# A nanobody interface on a Plakobranchidae glutathione peroxidase

The target is a glutathione peroxidase from Plakobranchidae, and the sequence used may represent one domain of the protein.

Target sequence: MIKKESAMDWKRTTWACSTKCLFVLLLCSLVSQCNCDNEEDFYSYTVKDIHGNKVSLEAYRGKVSLVANVASECGYTDNHYSGMVLLQQTFAHTGRFNVLAFPCNQFGEQEPGSDEEIYHFAHDKRKINFPLFAKVNVRDRDVDPAWLYLSRTSEEVPKWNFYKYLVNHNGHVINVWGPQVDPEDVREDIHRAILETYNHDQNNRDEF

Starting nanobody: EVQLVESGGGLVQAGGSLRLSCVASGITISNRAMAWYRQPPGNERDWVATISGGRTYYADSVKGRFTVSRDNAKNTLYLQMNSLEPEDTATYYCWDATFQIWGQGTLVTVSS

In silico complex, binder last:
């Protein structure tokens, strides 16, 4: 006998997507968690920087972000750190792009160090030029809320180190790549996303 | 190296106004994402306001009272604080989102 959990999935899906679907059979005022006037996006979250300070991701709103879960002891580490440094440098003149790197130890225990040790690896050895945040979980238990947003809205949960989420200027995920895709290979996607930030600004200015 | 230096803090009575300044060196602040944070005595550091390009964003607790702006010629970020309340008492910090650099802070005390 096949059952019933499908109904729960339907409700969860419609609740995440549209207030119209929520209004069909129930009082719309009862669904306060899904507020269309104040839609959540990646930049609405607060995270910790690598030194433990709470910081709002609002600082990156209006820019394009390449958000990656990183590790210091992975076979992909050297190529990804070098490629991400190059991407940050390539688009620095625009003022409209950042790599946002989040250490994570959930894949092969390849990020075992403390936040301080990770900081020194990234800054002293790899000479990073992009923001680095405190170690987080990106799947399973105790997932960082910003990472839960990335995985739920893209329907792509990280399966290894160096998953890369391209987040546009409005905080929405527009591409996801696994570790087999080099950072340099996503440059054109970043470029197109940056161009969209100029078109948006121009349209707003022209409206008045 | 990159440095951010805040100034303009002090003692002010409730209902008063202050303007904080954050002078940047080692970077050009135009169009950069920069923010003000504050740390009330004995509490965590809280976000106050962000400026990025031509856009500004504010915490709910300060909307309509605080204004973030910048003067590119002086390489200086400002926080104009009006209608100050005792709850606004804190050390105020300037922050750069790309280099994740904090200033040293400036103390604002609002007395009733």
């Amino acid at each position: 006998m096949i059952k019933k959990e499908s109904a729960m999935d339907w409700k969860r899906t419609t609740w995440a997507c549209s207030t119209k679907c929520l209004f069909v059979l129930l009082l719309c005022s009862l669904v306060s968690q899904c507020n269309c006037d104040n839609e959540e996006d990646f930049y609405s979250y607060t995270v910790k920087d690598i030194h433990g300070n709470k910081v709002s991701l609002e600082a990156y709103r209006g820019k394009v972000s390449l958000v990656a879960n990183v590790a210091s002891e992975c076979g992909y580490t050297d190529n990804h750190y070098s490629g991400m440094v190059l991407l940050q440098q390539t688009f620095a003149h625009t003022g409209r792009f950042n790599v946002l790197a989040f250490p994570c130890n959930q894949f092969g225990e390849q990020e075992p160090g403390s936040d301080e040790e990770i900081y020194h690896f990234a800054h002293d050895k790899r000479k990073i030029n992009f923001p680095l945040f405190a170690k987080v979980n990106v799947r399973d238990r105790d997932v960082d809320p910003a990472w839960l947003y990335l995985s739920r809205t893209s329907e792509e949960v990280p399966k290894w180190n160096f998953y890369k989420y391209l987040v546009n200027h409005n905080g929405h995920v527009i591409n996801v790549w696994g570790p087999q895709v080099d950072p340099e290979d996503v440059r054109e996607d970043i470029h197109r996303a940056i161009l969209e930030t100029y078109n948006h600004d121009q349209n707003n200015r022209d409206e008045f | 190296e990159v440095q951010l230096v805040e100034s303009g803090g002090g003692l002010v009575q409730a209902g008063g106004s202050l303007r904080l300044s954050c002078v940047a060196s080692g970077i050009t602040i135009s169009n950069r994402a920069m923010a003000w944070y504050r740390q009330p005595p004995g509490n965590e550091r809280d976000w106050v306001a962000t400026i990025s390009g031509g856009r500004t964003y504010y915490a709910d607790s300060v909307k309509g009272r605080f204004t973030v702006s910048r003067d590119n010629a002086k390489n200086t970020l400002y926080l104009q604080m009006n209608s100050l309340e005792p709850e606004d008492t804190a050390t105020y910090y300037c922050w750069d989102a790309t280099f994740q650099i904090w200033g040293q802070g400036t103390l604002v005390t609002v007395s009733s």

Residues are numbered sequentially along each chain, without an antibody numbering scheme. The site centres on a helical stretch of the target, E58, A59 and Y60. Strand residues N53 to S56 precede it, a loop carrying R61 and K63 follows, and G95, N98, P131 and L132 extend the surface.

All structures and effects on binding described here are computed predictions, and none has been measured. Each design makes one or two swaps in the template, meaning the best design so far, and is compared with it.

## CDR3 and the target helix

The first design examines A97->L in CDR3, where the binder's alanine rests against target Y60 and hydrogen-bonds to it through the backbone. Predicted binding is greatly diminished, and the starting nanobody remains the template. The variant cannot be placed on the target with confidence, so its contacts are unknown. Leucine's branched shape may fit poorly this close to the helix.

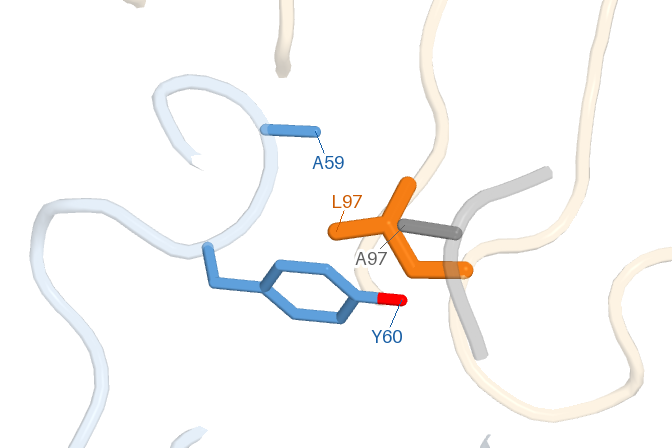
The A97->L swap beside target A59 and Y60, with the old side chain gray, the new one orange and target residues blue. Only one of the repeated predictions is pictured each time, with dashes for its possible hydrogen bonds; the discussion ignores those that don't recur across predictions.

The T98->V swap replaces a CDR3 threonine that hydrogen-bonds to target N98. The variant shows about the same predicted binding and is not kept. Valine has a methyl in place of the hydroxyl, and it only grazes target Q88, N98, N129, F130 and P131. The hydrogen bond appears dispensable when the side chain keeps its size.

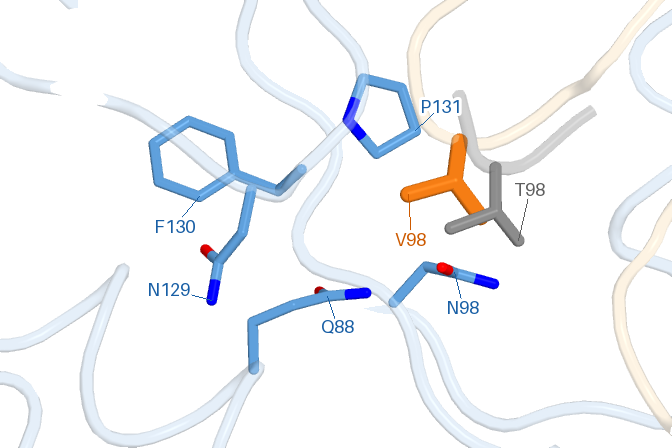
The T98->V swap with target Q88, N98, N129, F130 and P131.

A97->F puts an aromatic ring in place of the alanine that contacts target Y60. The prediction is an improvement, and this design becomes the template. F97 keeps the backbone hydrogen bond and lies against target V55, A59 and Y60. The nanobody shifts, bringing its N31 against target G95 and its S52 against target A59, with a hydrogen bond to that residue's backbone. In exchange, binder Y37 leaves target V55 and S56, and binder E44 loses its salt bridge to target K54. A flat ring may suit this nonpolar patch in a way leucine does not, although the gain could also come from the altered pose.

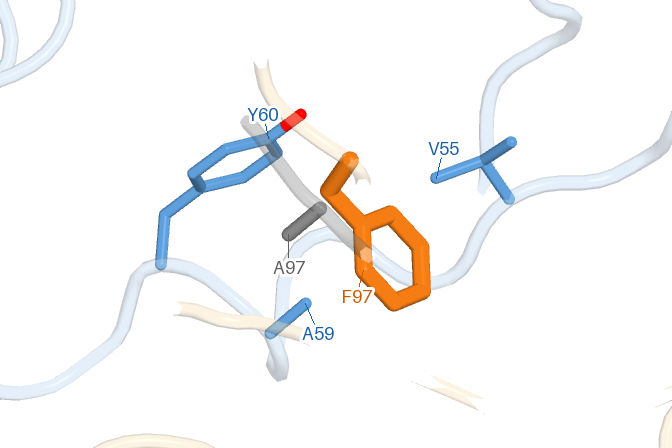
The A97->F swap with target V55, A59 and Y60.

## The three CDRs around the site

G53->F adds a ring to a CDR2 glycine that only brushes target K63. The design is predicted to underperform the template by a wide margin, so glycine stays. No reliable bound arrangement emerges. There may be too little room for the ring, or the loop may need a backbone conformation that glycine adopts most easily.

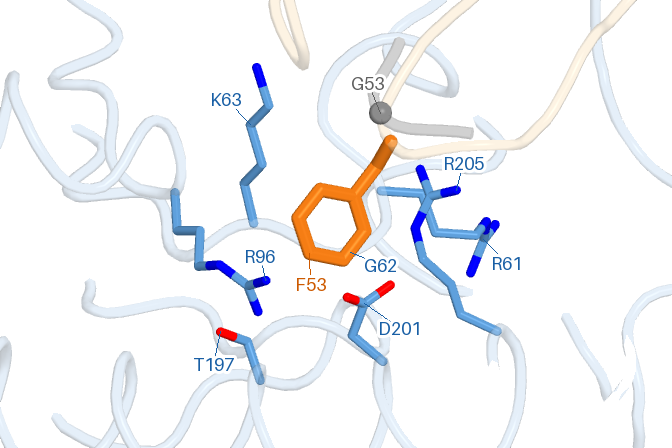
The G53->F swap with target residues including R61, G62, K63 and R96.

Next is N31->D in CDR1, where the asparagine touches target G95 and makes a backbone hydrogen bond to target K63. Modelled binding is sharply diminished, and the swap is dropped. The complex is too uncertain to assign contacts. Since aspartate is nearly the same size as asparagine, the likelier cause is its charge, which is costly to shield from water, or the loss of the amide.

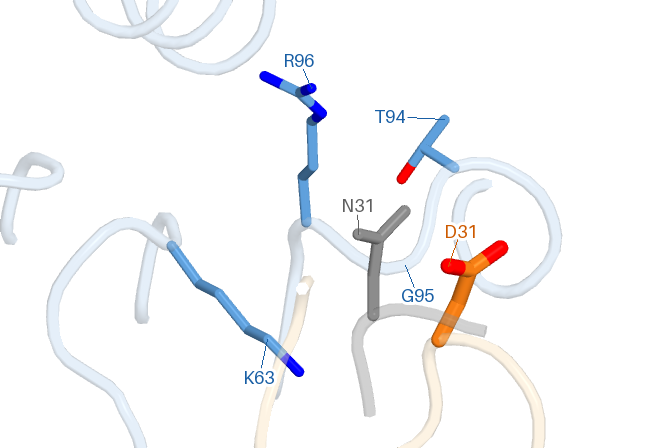
The N31->D swap with target K63, T94, G95 and R96.

Y57->F removes the hydroxyl from a CDR2 tyrosine that lies against target E58 and hydrogen-bonds to it. The variant shows reduced predicted binding, and tyrosine is retained. F57 still contacts E58 but cannot form the hydrogen bond, and binder R55 now sits near the similarly charged target R61. An aromatic ring may need a suitably placed polar group to sit well on this charged surface, and the repulsion may add to the cost.

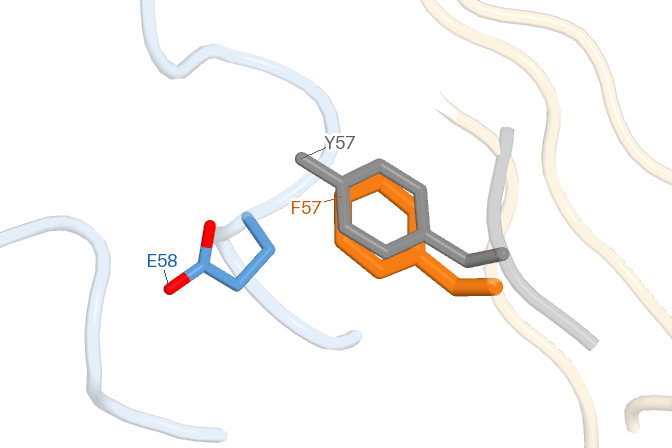
The Y57->F swap with target E58.

S52->Y/T98->Y changes two small polar residues of the binder. S52 touches target A59 and hydrogen-bonds to its backbone, while T98 hydrogen-bonds to target N98. The computed result is a large setback, and neither swap is kept. No dependable pose is found. Either tyrosine could crowd the interface, and this design alone cannot separate their effects.

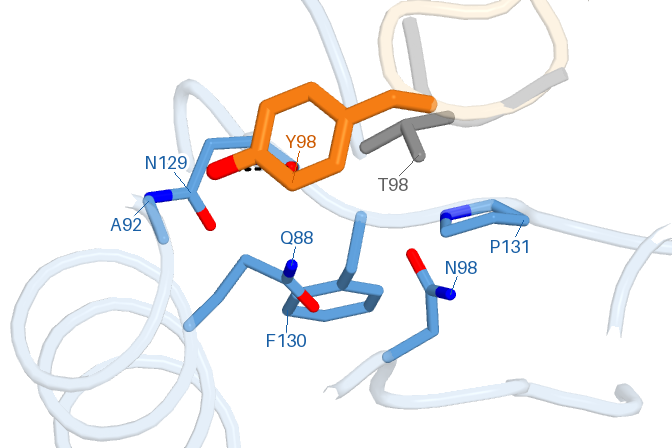
The T98->Y swap with target Q88, A92, N98, N129, F130 and P131.

A33->F/T98->W enlarges the CDR1 alanine that sits against target A59, along with the threonine bonded to target N98. In the prediction, the pair falls far below the template and is discarded. Its placement on the target is unresolved. Too much bulk is a plausible cause, but it cannot be assigned to one position.

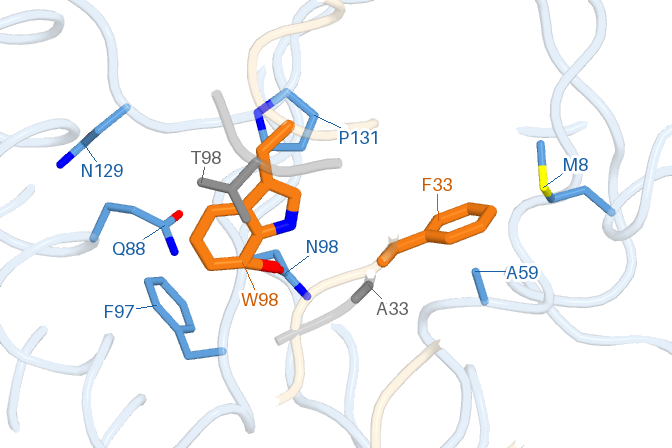
The A33->F/T98->W swaps with target residues including A59, Q88, N98 and P131.

The next design examines G53->P/Y57->W, altering the binder glycine near target K63 and the tyrosine that contacts and hydrogen-bonds to target E58. Expected binding is greatly diminished, and the template stands. There is no trustworthy pose to inspect. Proline restricts the backbone and could distort CDR2, while tryptophan changes both the size and the polarity of position 57, so either may contribute.

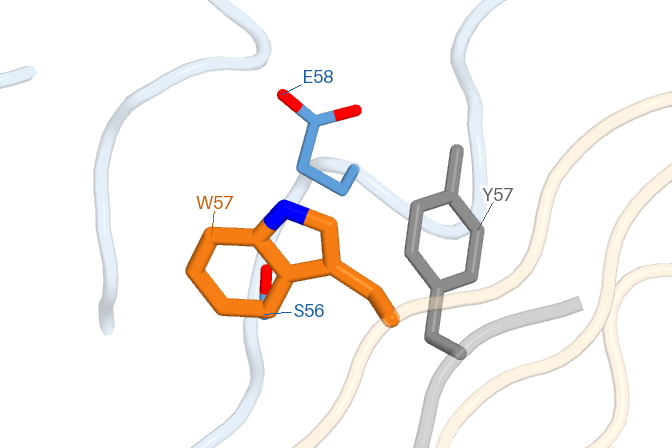
The Y57->W swap with target S56 and E58.

## Side chains of CDR1 and CDR3

N31->S/F99->L shortens the binder asparagine that meets target K63 and G95, and replaces the CDR3 phenylalanine resting on target N129. The variant shows essentially unchanged predicted binding and is not carried forward. S31 keeps the backbone hydrogen bond to K63 but loses the G95 contact, and L99 still reaches N129. Unless the swaps offset each other, a small neutral residue seems sufficient at position 31, and position 99 need not be aromatic.

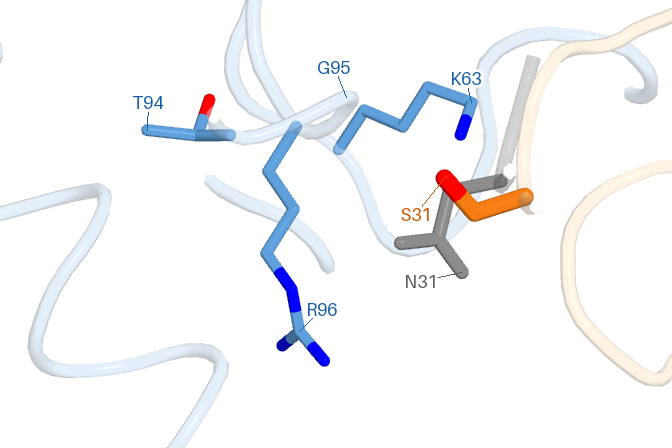
The N31->S swap with target K63, T94, G95 and R96.

T98->Y, now on its own, replaces the binder threonine that hydrogen-bonds to target N98. The prediction is a large setback, so threonine stays. The nanobody has no well-defined position on the target. This swap alone could therefore account for the result of S52->Y/T98->Y, leaving the effect of tyrosine at 52 unknown. With valine tolerated and every design with an aromatic residue at 98 faring badly, a size limit is the simplest inference.

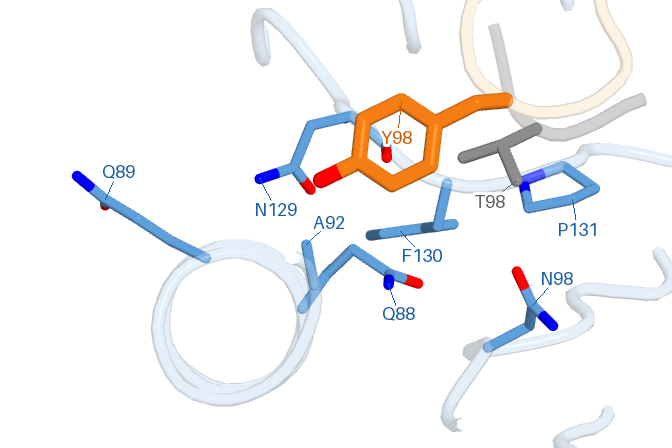
The T98->Y swap with target residues including Q88, Q89, N98 and P131.

F97->M replaces the binder phenylalanine that covers target V55, A59 and Y60 and makes a backbone hydrogen bond to Y60. The design is computed to underperform the template severely and is set aside. Its contacts cannot be read with confidence. Methionine and leucine are both hydrophobic, so shape and rigidity probably matter more at this position than hydrophobicity alone.

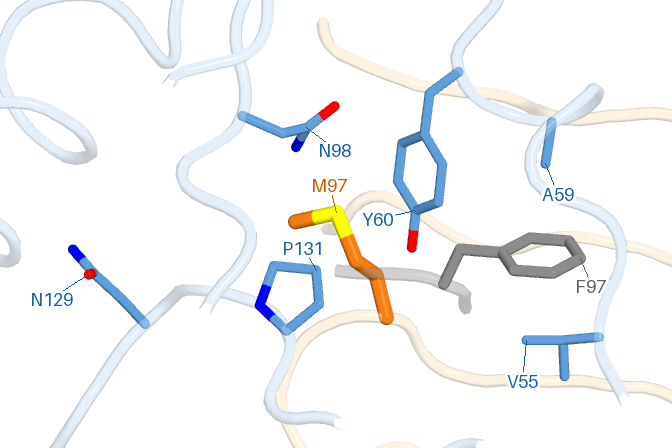
The F97->M swap with target residues including V55, A59 and Y60.

Here R32->D reverses the charge of a CDR1 residue in light contact with target K63. Predicted binding is enhanced, and the new template carries both D32 and F97. The aspartate also only skims K63, with no salt bridge, while binder W95 gains a contact with target H51. The local contacts do not explain the gain. Replacing a positive charge near a lysine with a negative one may improve longer-range electrostatics. The contrast with N31->D suggests that the exact placement of the charge matters.

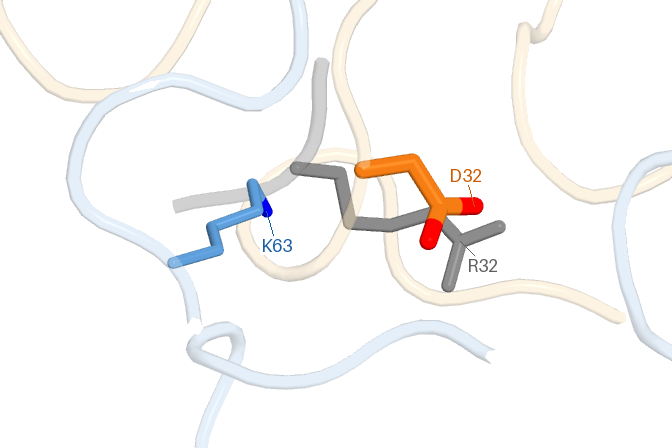
The R32->D swap with target K63.

A33->G/F97->A trims two binder residues: the alanine against target A59, and the phenylalanine across target V55, A59 and Y60. The variant shows greatly improved predicted binding and becomes the template, with D32 retained. G33 makes only glancing contact with target A59 and K63, while A97 still rests on Y60 and keeps the backbone hydrogen bond.

The pose shifts again. Binder Y37 regains its contact with target V55 and its hydrogen bond to the S56 backbone, and binder E44 recovers the salt bridge to target K54. Binder W95, T98 and F99 lose their respective interactions with target H51, N98 and N129. Less bulk over the helix may let the framework settle onto the strand while CDR1 and CDR2 stay engaged. Neither swap is tested alone on this template, so the gain belongs to the pair.

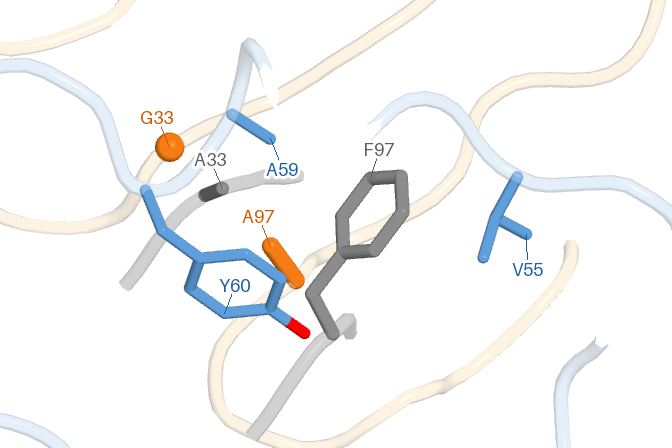
The A33->G/F97->A swaps with target V55, A59 and Y60.

## CDR2 beside target E58 and R61

Y57->W enlarges the binder tyrosine, which in this pose lies against target E58 and R61. The modelled result is a setback, and the swap is not kept. Tryptophan touches the same residues, so the contacts do not explain the loss. Its larger ring, which like phenylalanine lacks a hydroxyl, may be less suited to these charged neighbours.

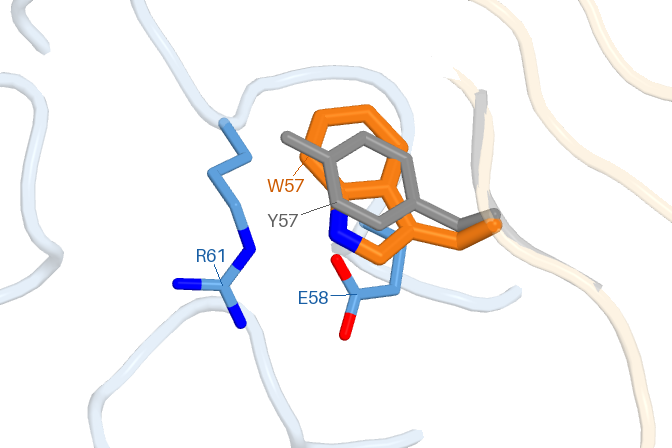
The Y57->W swap with target E58 and R61.

Y57->G removes the same side chain from its place against target E58 and R61. The design roughly matches the template in predicted binding, and tyrosine stays. Glycine makes no consistent contact with the target. Tyrosine thus seems to give little net benefit here, and a poorly matched ring may cost more than having no side chain.

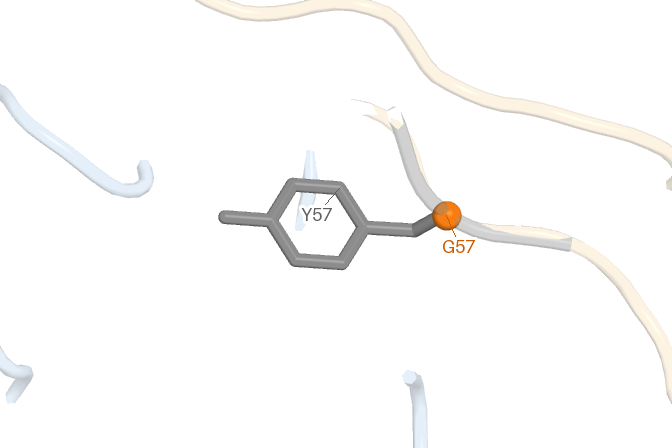
The Y57->G swap, with the old binder laid onto the new pose and no target residue close enough to be drawn.

## The interface as a whole

The best design overall is the starting nanobody with R32->D/A33->G, position 97 having returned to alanine. Its predicted binding is far better than that of the start, and its interface is modelled with confidence.

Final nanobody: EVQLVESGGGLVQAGGSLRLSCVASGITISNDGMAWYRQPPGNERDWVATISGGRTYYADSVKGRFTVSRDNAKNTLYLQMNSLEPEDTATYYCWDATFQIWGQGTLVTVSS

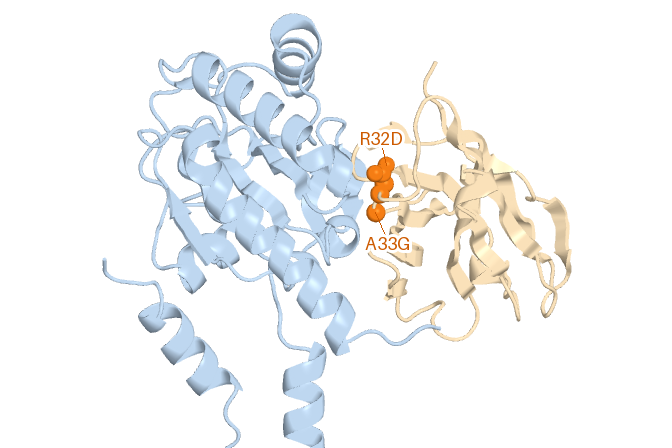
The whole final complex, with the target pale blue, the binder pale orange and the changes from the start, R32->D/A33->G, as orange spheres.

The predictions favor a binder that engages the target's strand, helix and loops together. On the strand, framework Y37 meets target V55 and S56, acidic E44 pairs with target K54, and W102 covers target N53 and V55 while hydrogen-bonding to D49. Around the helix lie binder W47, T50, W95 and A97, with S52 hydrogen-bonding to the backbone of target A59 and R61. At the loops, binder N31 bonds through its backbone to target K63, and binder Q100 bonds to the backbone of target L132. Most of these positions are never swapped, so their roles rest on modelled contacts alone.

Among the binder positions varied, the favored combination is glycine at 33 and alanine at 97, with aspartate at 32 near target K63. Phenylalanine at 97 helps in the starting background, whereas leucine and methionine are strongly disfavored. The predictions also favor a small neutral polar residue at 31, glycine at 53 and a compact threonine or valine at 98. Position 57 accepts tyrosine or glycine but fares worse with phenylalanine or tryptophan. The other changes to avoid, on these predictions, are a negative charge at 31 and an aromatic ring at 53 or 98.